Interviewer: The target is a DUF4265 domain-containing protein from Gammaproteobacteria: MIKDVSIVFPGEGLTTGCEVEEIGKDLYILREHPLMSDSAMYGDTIEAVEDSPGQIRFVKVVQESDSQMYDFILTKEIVESEQFKKLKVRLSDNNIFWQNDFGGCFTCFVPQGCSIDIEHEIKQIIT

The starting nanobody, numbered sequentially along its chain: DVQLQASGGGSVQAGGSLRLSCVASQNITDNTGAGWYRQVPGSQRERVALIFLSFINYAGSVEGRFTISRDNAKNSIYLQMNNLKPEDSAVYYCRAIIVFAYWGQGTQVTVSS

Predicted starting complex, target first:
């Protein structure tokens, strides 16, 4: 069952909203990247305990995603460019999850075995 | 390419202080995402501090003892570490996002009991 929750990350002093899929007691797959967290990422399966309705408390990652996370901070010019818009469409068409935050923060989760070199793609746009 | 040069590590007794520095080869601004990470052999890298725009965040284990700061005029990111504990012993890495993410080479911190 997919739902939006607040995840408390006690080790980070952080609470952030995140779409999750509950797959068992105290087990969740992250269906979005928990913003600003360093403890878990999009696609991880986590153990978390529900403290109150709609709020879960992170315990640990029980299964890591096969994806590699890449962070970028892009200028407004790049974010609004046709080349970047086309890149985002192509990433989505290839089932590569990405997330924009704070206007210029772009996070991309490239699965193991994927041939797309996201760093190269971004470099081509910024020239 | 951007290079990050980390320094300031060393050996210190528990309760002591160290100041880590990270110098970037390119200009940094408030829009630079900057942080300090640490790693003990056999463990994953853990973020201990982050600074981005007005946002500053610390790992719970270091909050109140560590302070991250940035001096854009010196292209530098700092970590002031006070009241050090043996469990703070690790290699400390700086990270900066200037379009792409870059890592420093690491600086060893060793805290004796």
């Amino acid at each position: 069952m997919i739902k939006d929750v607040s995840i408390v990350f006690p080790g980070e002093g952080l609470t952030t909203g995140c779409e999750v899929e509950e797959i068992g007691k105290d087990l969740y797959i992250l269906r979005e990247h928990p913003l600003m967290s360093d403890s878990a990422m999009y696609g991880d399966t986590i153990e978390a305990v529900e403290d109150s309705p709609g709020q879960i408390r992170f315990v640990k990652v029980v299964q890591e995603s096969d994806s590699q996370m890449y962070d970028f901070i892009l200028t407004k010019e790049i974010v609004e460019s046709e080349q970047f818009k086309k890149l985002k469409v192509r990433l989505s068409d290839n089932n590569i999850f990405w997330q924009n935050d704070f206007g210029g923060c772009f996070t991309c989760f490239v699965p193991q075995g994927c041939s797309i070199d996201i760093e190269h793609e971004i470099k081509q746009i910024i020239t | 390419d951007v290079q990050l040069q980390a320094s300031g590590g060393g050996s210190v007794q528990a309760g002591g202080s160290l100041r880590l520095s990270c110098v970037a080869s390119q200009n940094i601004t408030d829009n630079t995402g900057a942080g300090w990470y640490r790693q003990v052999p056999g463990s994953q890298r853990e973020r201990v501090a982050l600074i981005f725009l007005s946002f500053i965040n610390y790992a719970g284990s270091v909050e109140g003892r560590f302070t991250i700061s940035r001096d854009n005029a010196k292209n530098s990111i700092y970590l002031q570490m006070n009241n050090l504990k043996p469990e703070d012993s690790a290699v400390y890495y700086c990270r900066a996002i200037i379009v792409f993410a870059y890592w420093g080479q690491g600086t060893q911190v060793t805290v004796s009991s």

Designer: Every structure and binding effect here is computed, and none of these binders has been made or tested.

Interviewer: The binder's Y58, in CDR2, only grazes the target's E12. Which direction does binding move with Y58F?

Designer: Nowhere; predicted binding stays about flat. F58 brushes the target's E12 and G13, and the binder's R47 loses a backbone hydrogen bond to target D38. The hydroxyl seems dispensable at this edge. We keep the starting design.

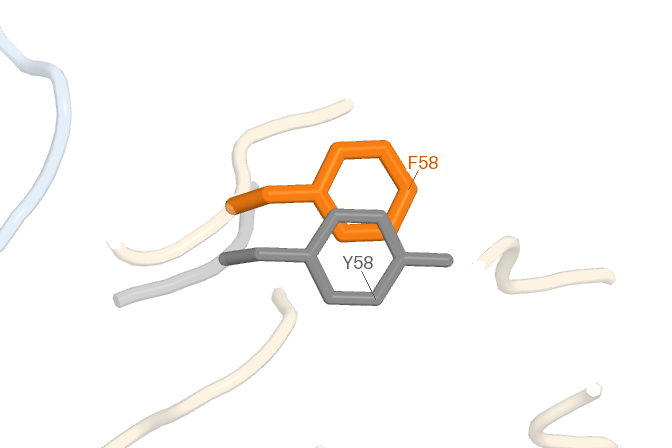
Y58F, with no target residue near enough to draw; close-ups show old side chains in gray, new ones in orange and target residues in blue. The close-ups each come from a single predicted structure, whose polar contacts are dashed; the description keeps to bonds found in a majority of the models.

Interviewer: A59 in CDR2 skims the target's G11 and E12, while F100 in CDR3 rests against its F72, E119, I122, K123 and I126. Does A59S+F100H impair binding?

Designer: Yes, predicted binding is impaired, and no reliable bound arrangement emerges. Polar histidine may suit that largely greasy patch poorly, but the serine could also be responsible.

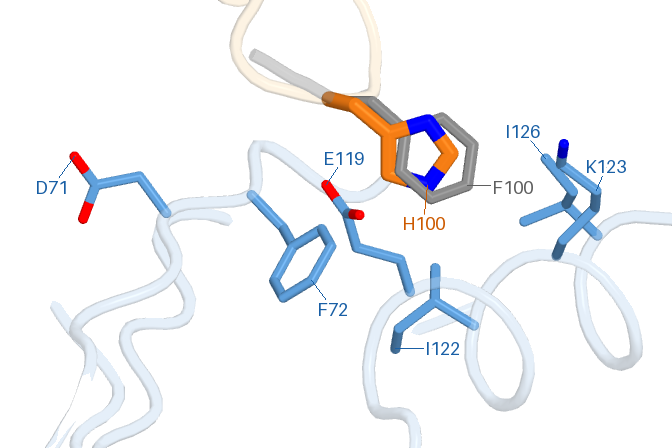
F100H, laid onto the earlier design's pose, beside target F72, E119, I122, K123 and I126.

Interviewer: In CDR2, F52 lies against the target's I73, F102 and C105, and Y58 still grazes its E12. Is F52L+Y58W a gain or a loss?

Designer: A predicted loss, with the binder's placement uncertain. Leucine may cover that hydrophobic surface less well, or tryptophan may crowd the edge; this pair can't separate the two.

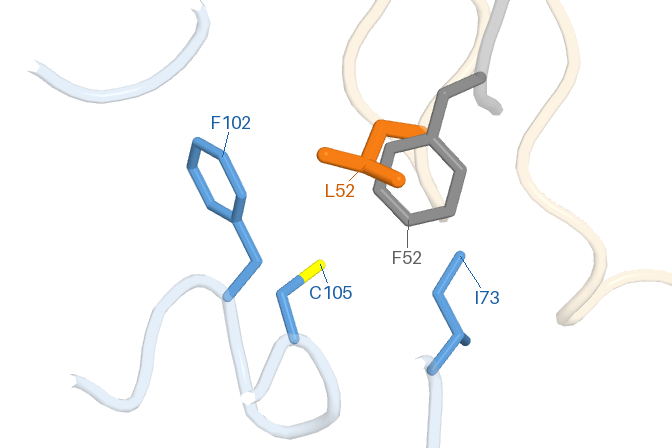
F52L beside target I73, F102 and C105.

Interviewer: N57 in CDR2 hydrogen-bonds to the backbone of target E12. V99 in CDR3 pairs backbones with target I73 and leans on I126. Where does N57H+V99M take binding?

Designer: Downward, in the prediction, without a dependable pose. Valine favors the extended backbone that such pairing needs, so replacing it may hurt, though the histidine could too.

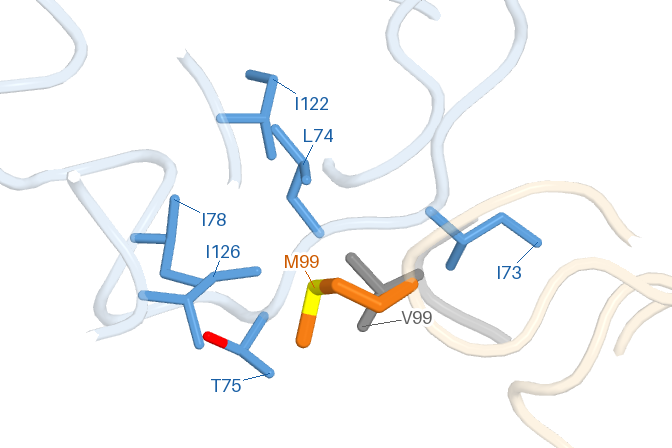
V99M beside target I73, L74, I78, I122 and I126.

Interviewer: Back to F100, which sits on the target's strand residue F72 and helical E119, I122, K123 and I126. Does F100M impair binding?

Designer: No, it greatly improves predicted binding and becomes the working design. M100 keeps those contacts except I126, while the binder's F52 adds target M36 and G103. A flexible hydrophobic chain probably fits between strand and helix more easily than a rigid ring, letting the binder settle elsewhere too.

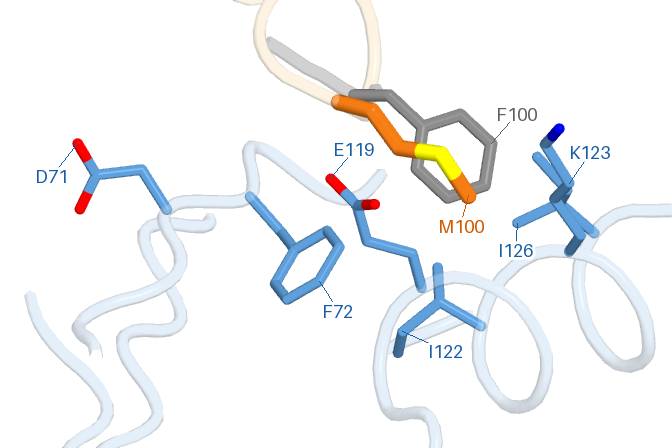
F100M beside target F72, E119, I122, K123 and I126.

Interviewer: G33 in CDR1 hardly reaches the target's I73. Would you call G33F a gain or a loss?

Designer: A predicted gain, so it joins the working design. F33 presses on target M36 and I73, plausibly filling space glycine left empty. The binder's N31 gains a hydrogen bond to target G103's backbone, and its F55 reaches target F102. The backbone hydrogen bonds linking binder R47 to target D38 and binder N57 to target E12 are lost.

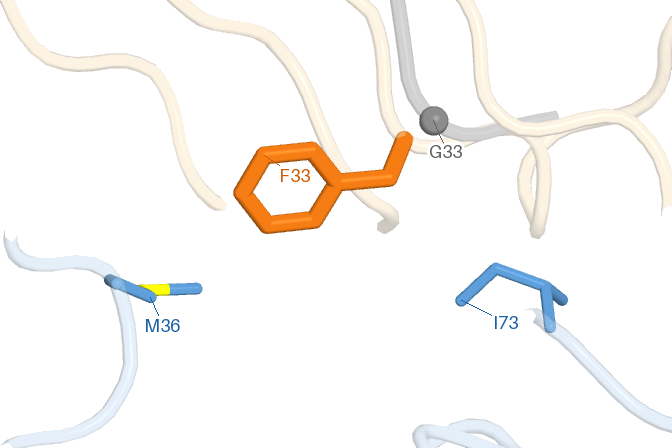
G33F beside target M36 and I73.

Interviewer: N31 in CDR1 now bonds to the backbone of target G103. Which way does binding move with N31D?

Designer: Sharply downward, by prediction. D31 loses that bond and merely brushes target I73, while the binder's F52 and L53 leave target G103 and F102, respectively. Asparagine's amide can donate a hydrogen bond and aspartate's carboxylate cannot, which likely matters here.

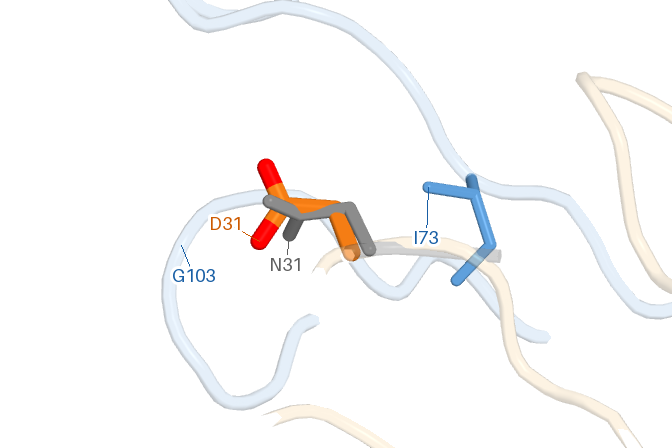
N31D beside target I73 and G103.

Interviewer: L50 in CDR2 has only a glancing contact with target M36. Does L50P impair binding?

Designer: Yes, predicted binding is badly impaired, with no trustworthy pose. So faint a contact hardly explains it. Proline restricts the backbone and removes its amide hydrogen, so it may distort the strand leading into CDR2.

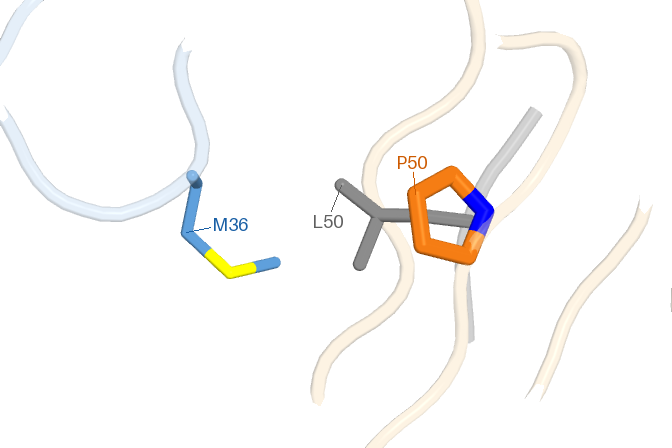
L50P beside target M36.

Interviewer: The binder's F33 rests on target M36 and I73. Is F33L a gain or a loss?

Designer: Seemingly neither; the prediction is a wash. L33 covers the same residues, suggesting a ring isn't needed. The binder's Y37 and R47 gain polar contacts with target D38, and its N57 regains target E12, but its F55 leaves target F102. The working design keeps F33.

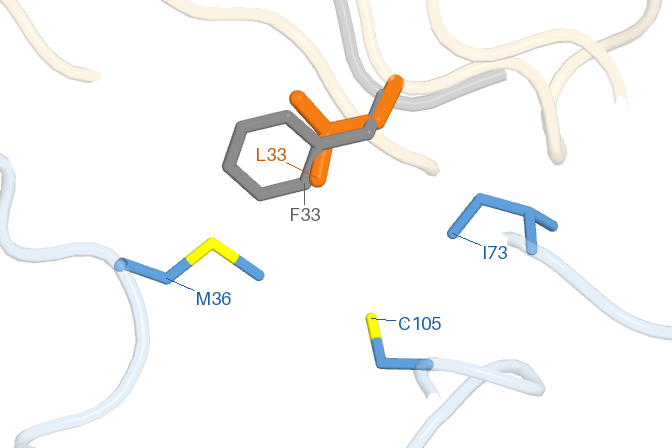
F33L beside target M36, I73 and C105.

Interviewer: With F33 on target M36 and I73, the binder's N57 bonds to target G13's backbone. Which direction does binding move with F33Q+N57L?

Designer: Upward, as modelled, and both swaps enter the working design. Q33 only skims target D71, I73 and C105, while L57 settles against target L14. The binder's L50 now packs against target M36, and its R47 recovers the backbone bond to target D38. The new leucine pairing may help, but neither swap can be credited alone.

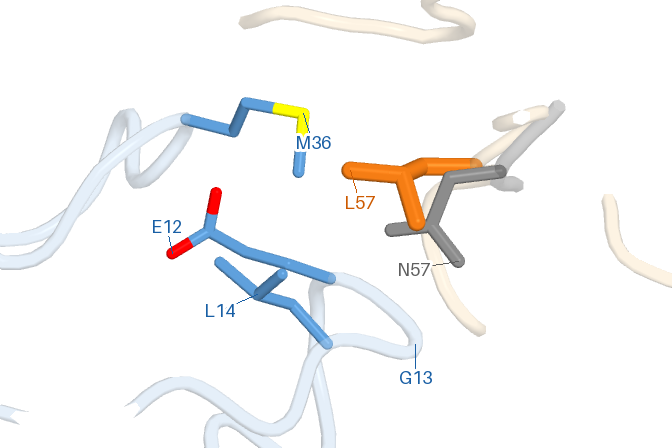
N57L beside target E12, G13, L14 and M36.

Interviewer: M100 nestles against the target's F72, E119, I122 and K123. Does M100Y impair binding?

Designer: Yes, heavily, according to the prediction. Y100 trades target I122 for I126 and hydrogen-bonds to target K123's backbone. However, the binder's N31 and F52 lose target G103, and its R47 loses the backbone bond to target D38. A rigid ring here may nudge the other loops out of place.

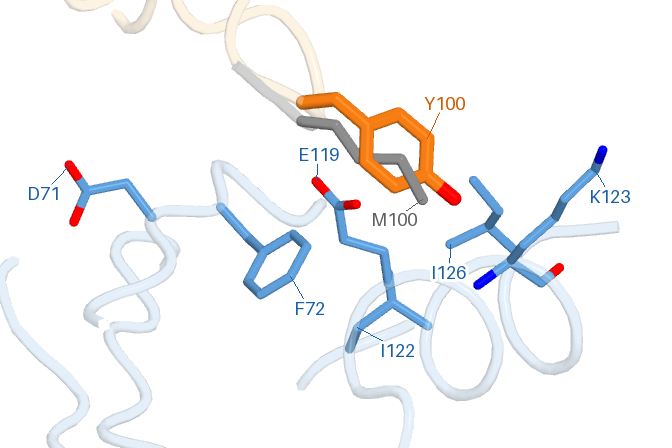
M100Y beside target F72, E119, I122, K123 and I126.

Interviewer: F52 covers the target's I73, F102, G103 and C105, and its CDR2 neighbor L53 touches target F102. Is F52L+L53Y a gain or a loss?

Designer: A large predicted loss. L52 just grazes target M36 and C105, and Y53 scarcely meets target G103. The binder's N31 and F55 also let go of target G103 and F102, respectively. The hydrophobic cluster appears to loosen, through either swap or both.

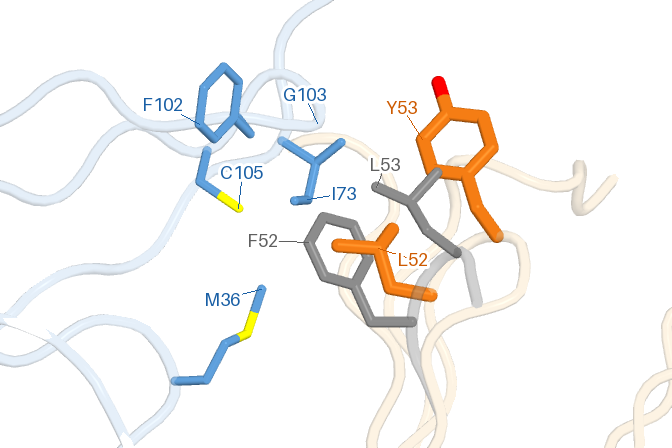
F52L+L53Y beside target M36, I73, F102, G103 and C105.

Interviewer: F55 in CDR2 spans target M36 and F102, and M100 sits on target F72, E119, I122 and K123. Where does binding go with F55L+M100Y?

Designer: Downward, in the model. L55 retains only target M36. Y100 bonds to the backbones of target E119 and K123 and reaches I126, which the binder's V99 loses. Tyrosine was already unfavorable alone, so leucine's share is unclear, and the contacts don't explain why this drop is milder.

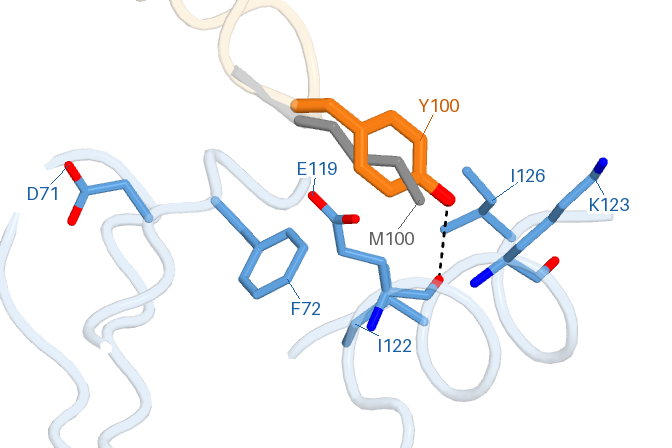
M100Y beside target F72, E119, I122, K123 and I126.

Interviewer: F52 lies on target I73, F102, G103 and C105, with F55 on target M36 and F102. Does F52K+F55Y impair binding?

Designer: Yes, predicted binding falls steeply. K52 keeps target F102 and G103, bonding to the latter's backbone, but abandons I73 and C105. Y55 loses target M36. Added polarity probably suits this oily surface badly, though the swaps can't be judged separately.

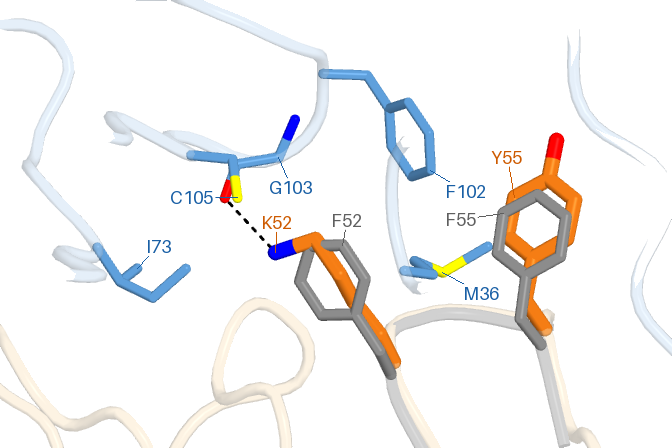
F52K+F55Y beside target M36, I73, F102, G103 and C105.

Interviewer: Take F52 by itself, with those same contacts. Would F52I be a gain or a loss?

Designer: A major loss is predicted. I52 makes only faint contact with target M36, I73 and C105. Hydrophobicity alone seems insufficient: a short, branched chain can't span the patch as a broad ring does.

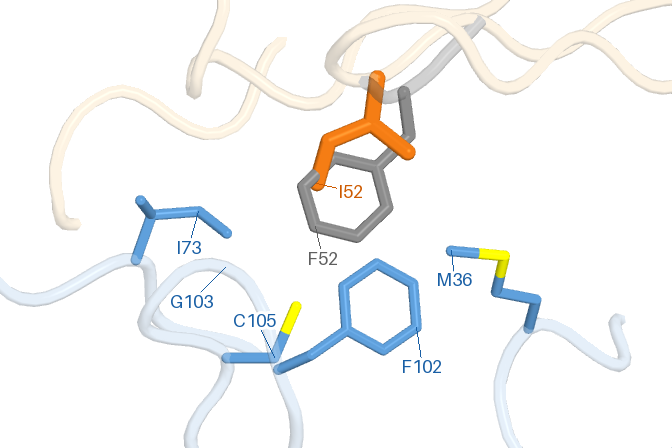
F52I beside target M36, I73, F102, G103 and C105.

Interviewer: The binder's L57 leans on target L14. Which direction does binding move with L57D?

Designer: Far downward, as computed. D57 gives up that packing and puts a negative charge near target E12, so repulsion likely compounds the lost hydrophobic contact. The binder's F55 also leaves target F102.

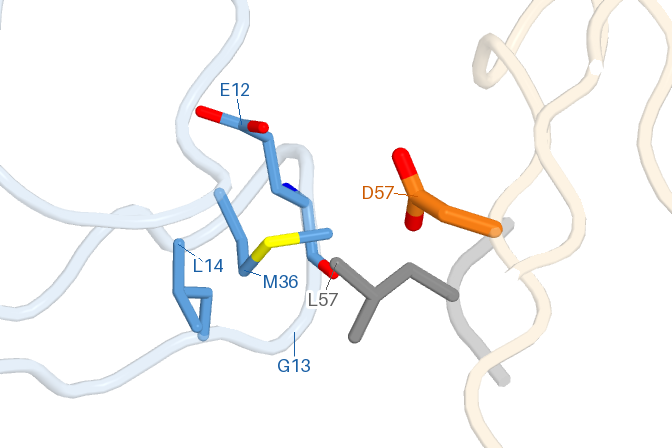
L57D beside target E12, G13, L14 and M36.

Interviewer: V99 pairs backbones with target I73 and rests on target I126. Does V99K impair binding?

Designer: Yes, severely in the prediction, and no credible pose remains to inspect. A long, charged chain probably fits poorly among the target's hydrophobic residues and may disturb the backbone pairing.

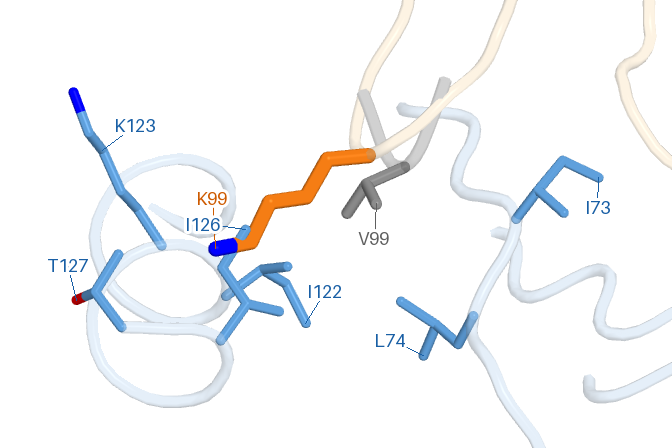
V99K, laid onto the earlier design's pose, beside target I73, L74, I122, K123 and I126.

Interviewer: Again consider F52, against target I73, F102, G103 and C105. Is F52W a gain or a loss?

Designer: A predicted gain, and it enters the working design. W52 keeps target I73, F102 and C105 and exchanges G103 for L35 and M36. The larger ring seems to cover the patch more fully. The binder's Q33 and L57 now pack against target I73 and M36, respectively, and its framework D1 forms a salt bridge with target K123.

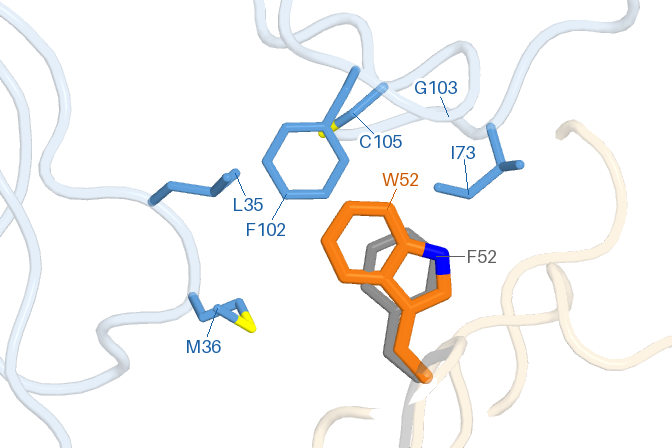
F52W beside target L35, M36, I73, F102, G103 and C105.

Interviewer: Which design comes out best overall?

Designer: That one, carrying G33Q+F52W+N57L+F100M. Its predicted binding is far better than the start's, and its interface is modelled with confidence.

Its sequence is: DVQLQASGGGSVQAGGSLRLSCVASQNITDNTQAGWYRQVPGSQRERVALIWLSFILYAGSVEGRFTISRDNAKNSIYLQMNNLKPEDSAVYYCRAIIVMAYWGQGTQVTVSS

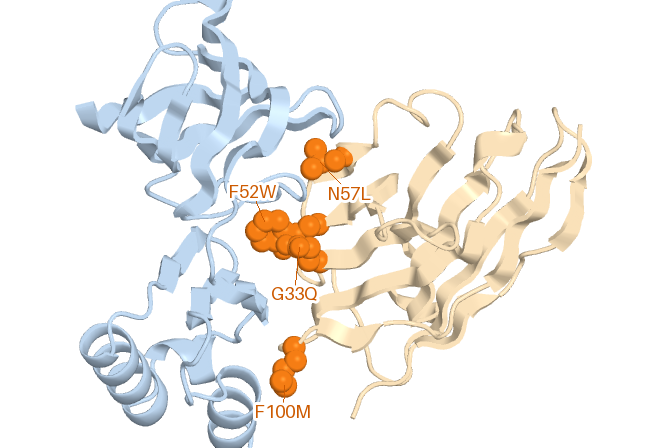
The final complex, with the target pale blue, the binder pale orange and side chains that differ from the start as orange spheres.

Interviewer: What does this target want from a binder?

Designer: The predictions favor a broad aromatic at binder position 52, best as tryptophan, over target L35, M36, I73, F102 and C105, with the binder's L50, L53 and F55 alongside. They favor flexible methionine at 100, against target F72 and the nearby helix, and compact valine at 99, pairing backbones with target I73. Position 31 prefers asparagine's hydrogen-bond donor for target G103. Position 33 accepts varied side chains, and leucine at 57, beside target L14, does well together with Q33.

The modelled interface also retains salt bridges from binder R47 to target E12 and binder R95 to target D71, plus binder I97's packing on target D71, F72 and I73, though no swap probes these.

The predictions argue against aspartate at 31 or 57, proline at 50, lysine at 99, rings at 100, and smaller or charged side chains at 52. Here, an extra hydrogen bond is not predicted to make up for disturbed hydrophobic packing.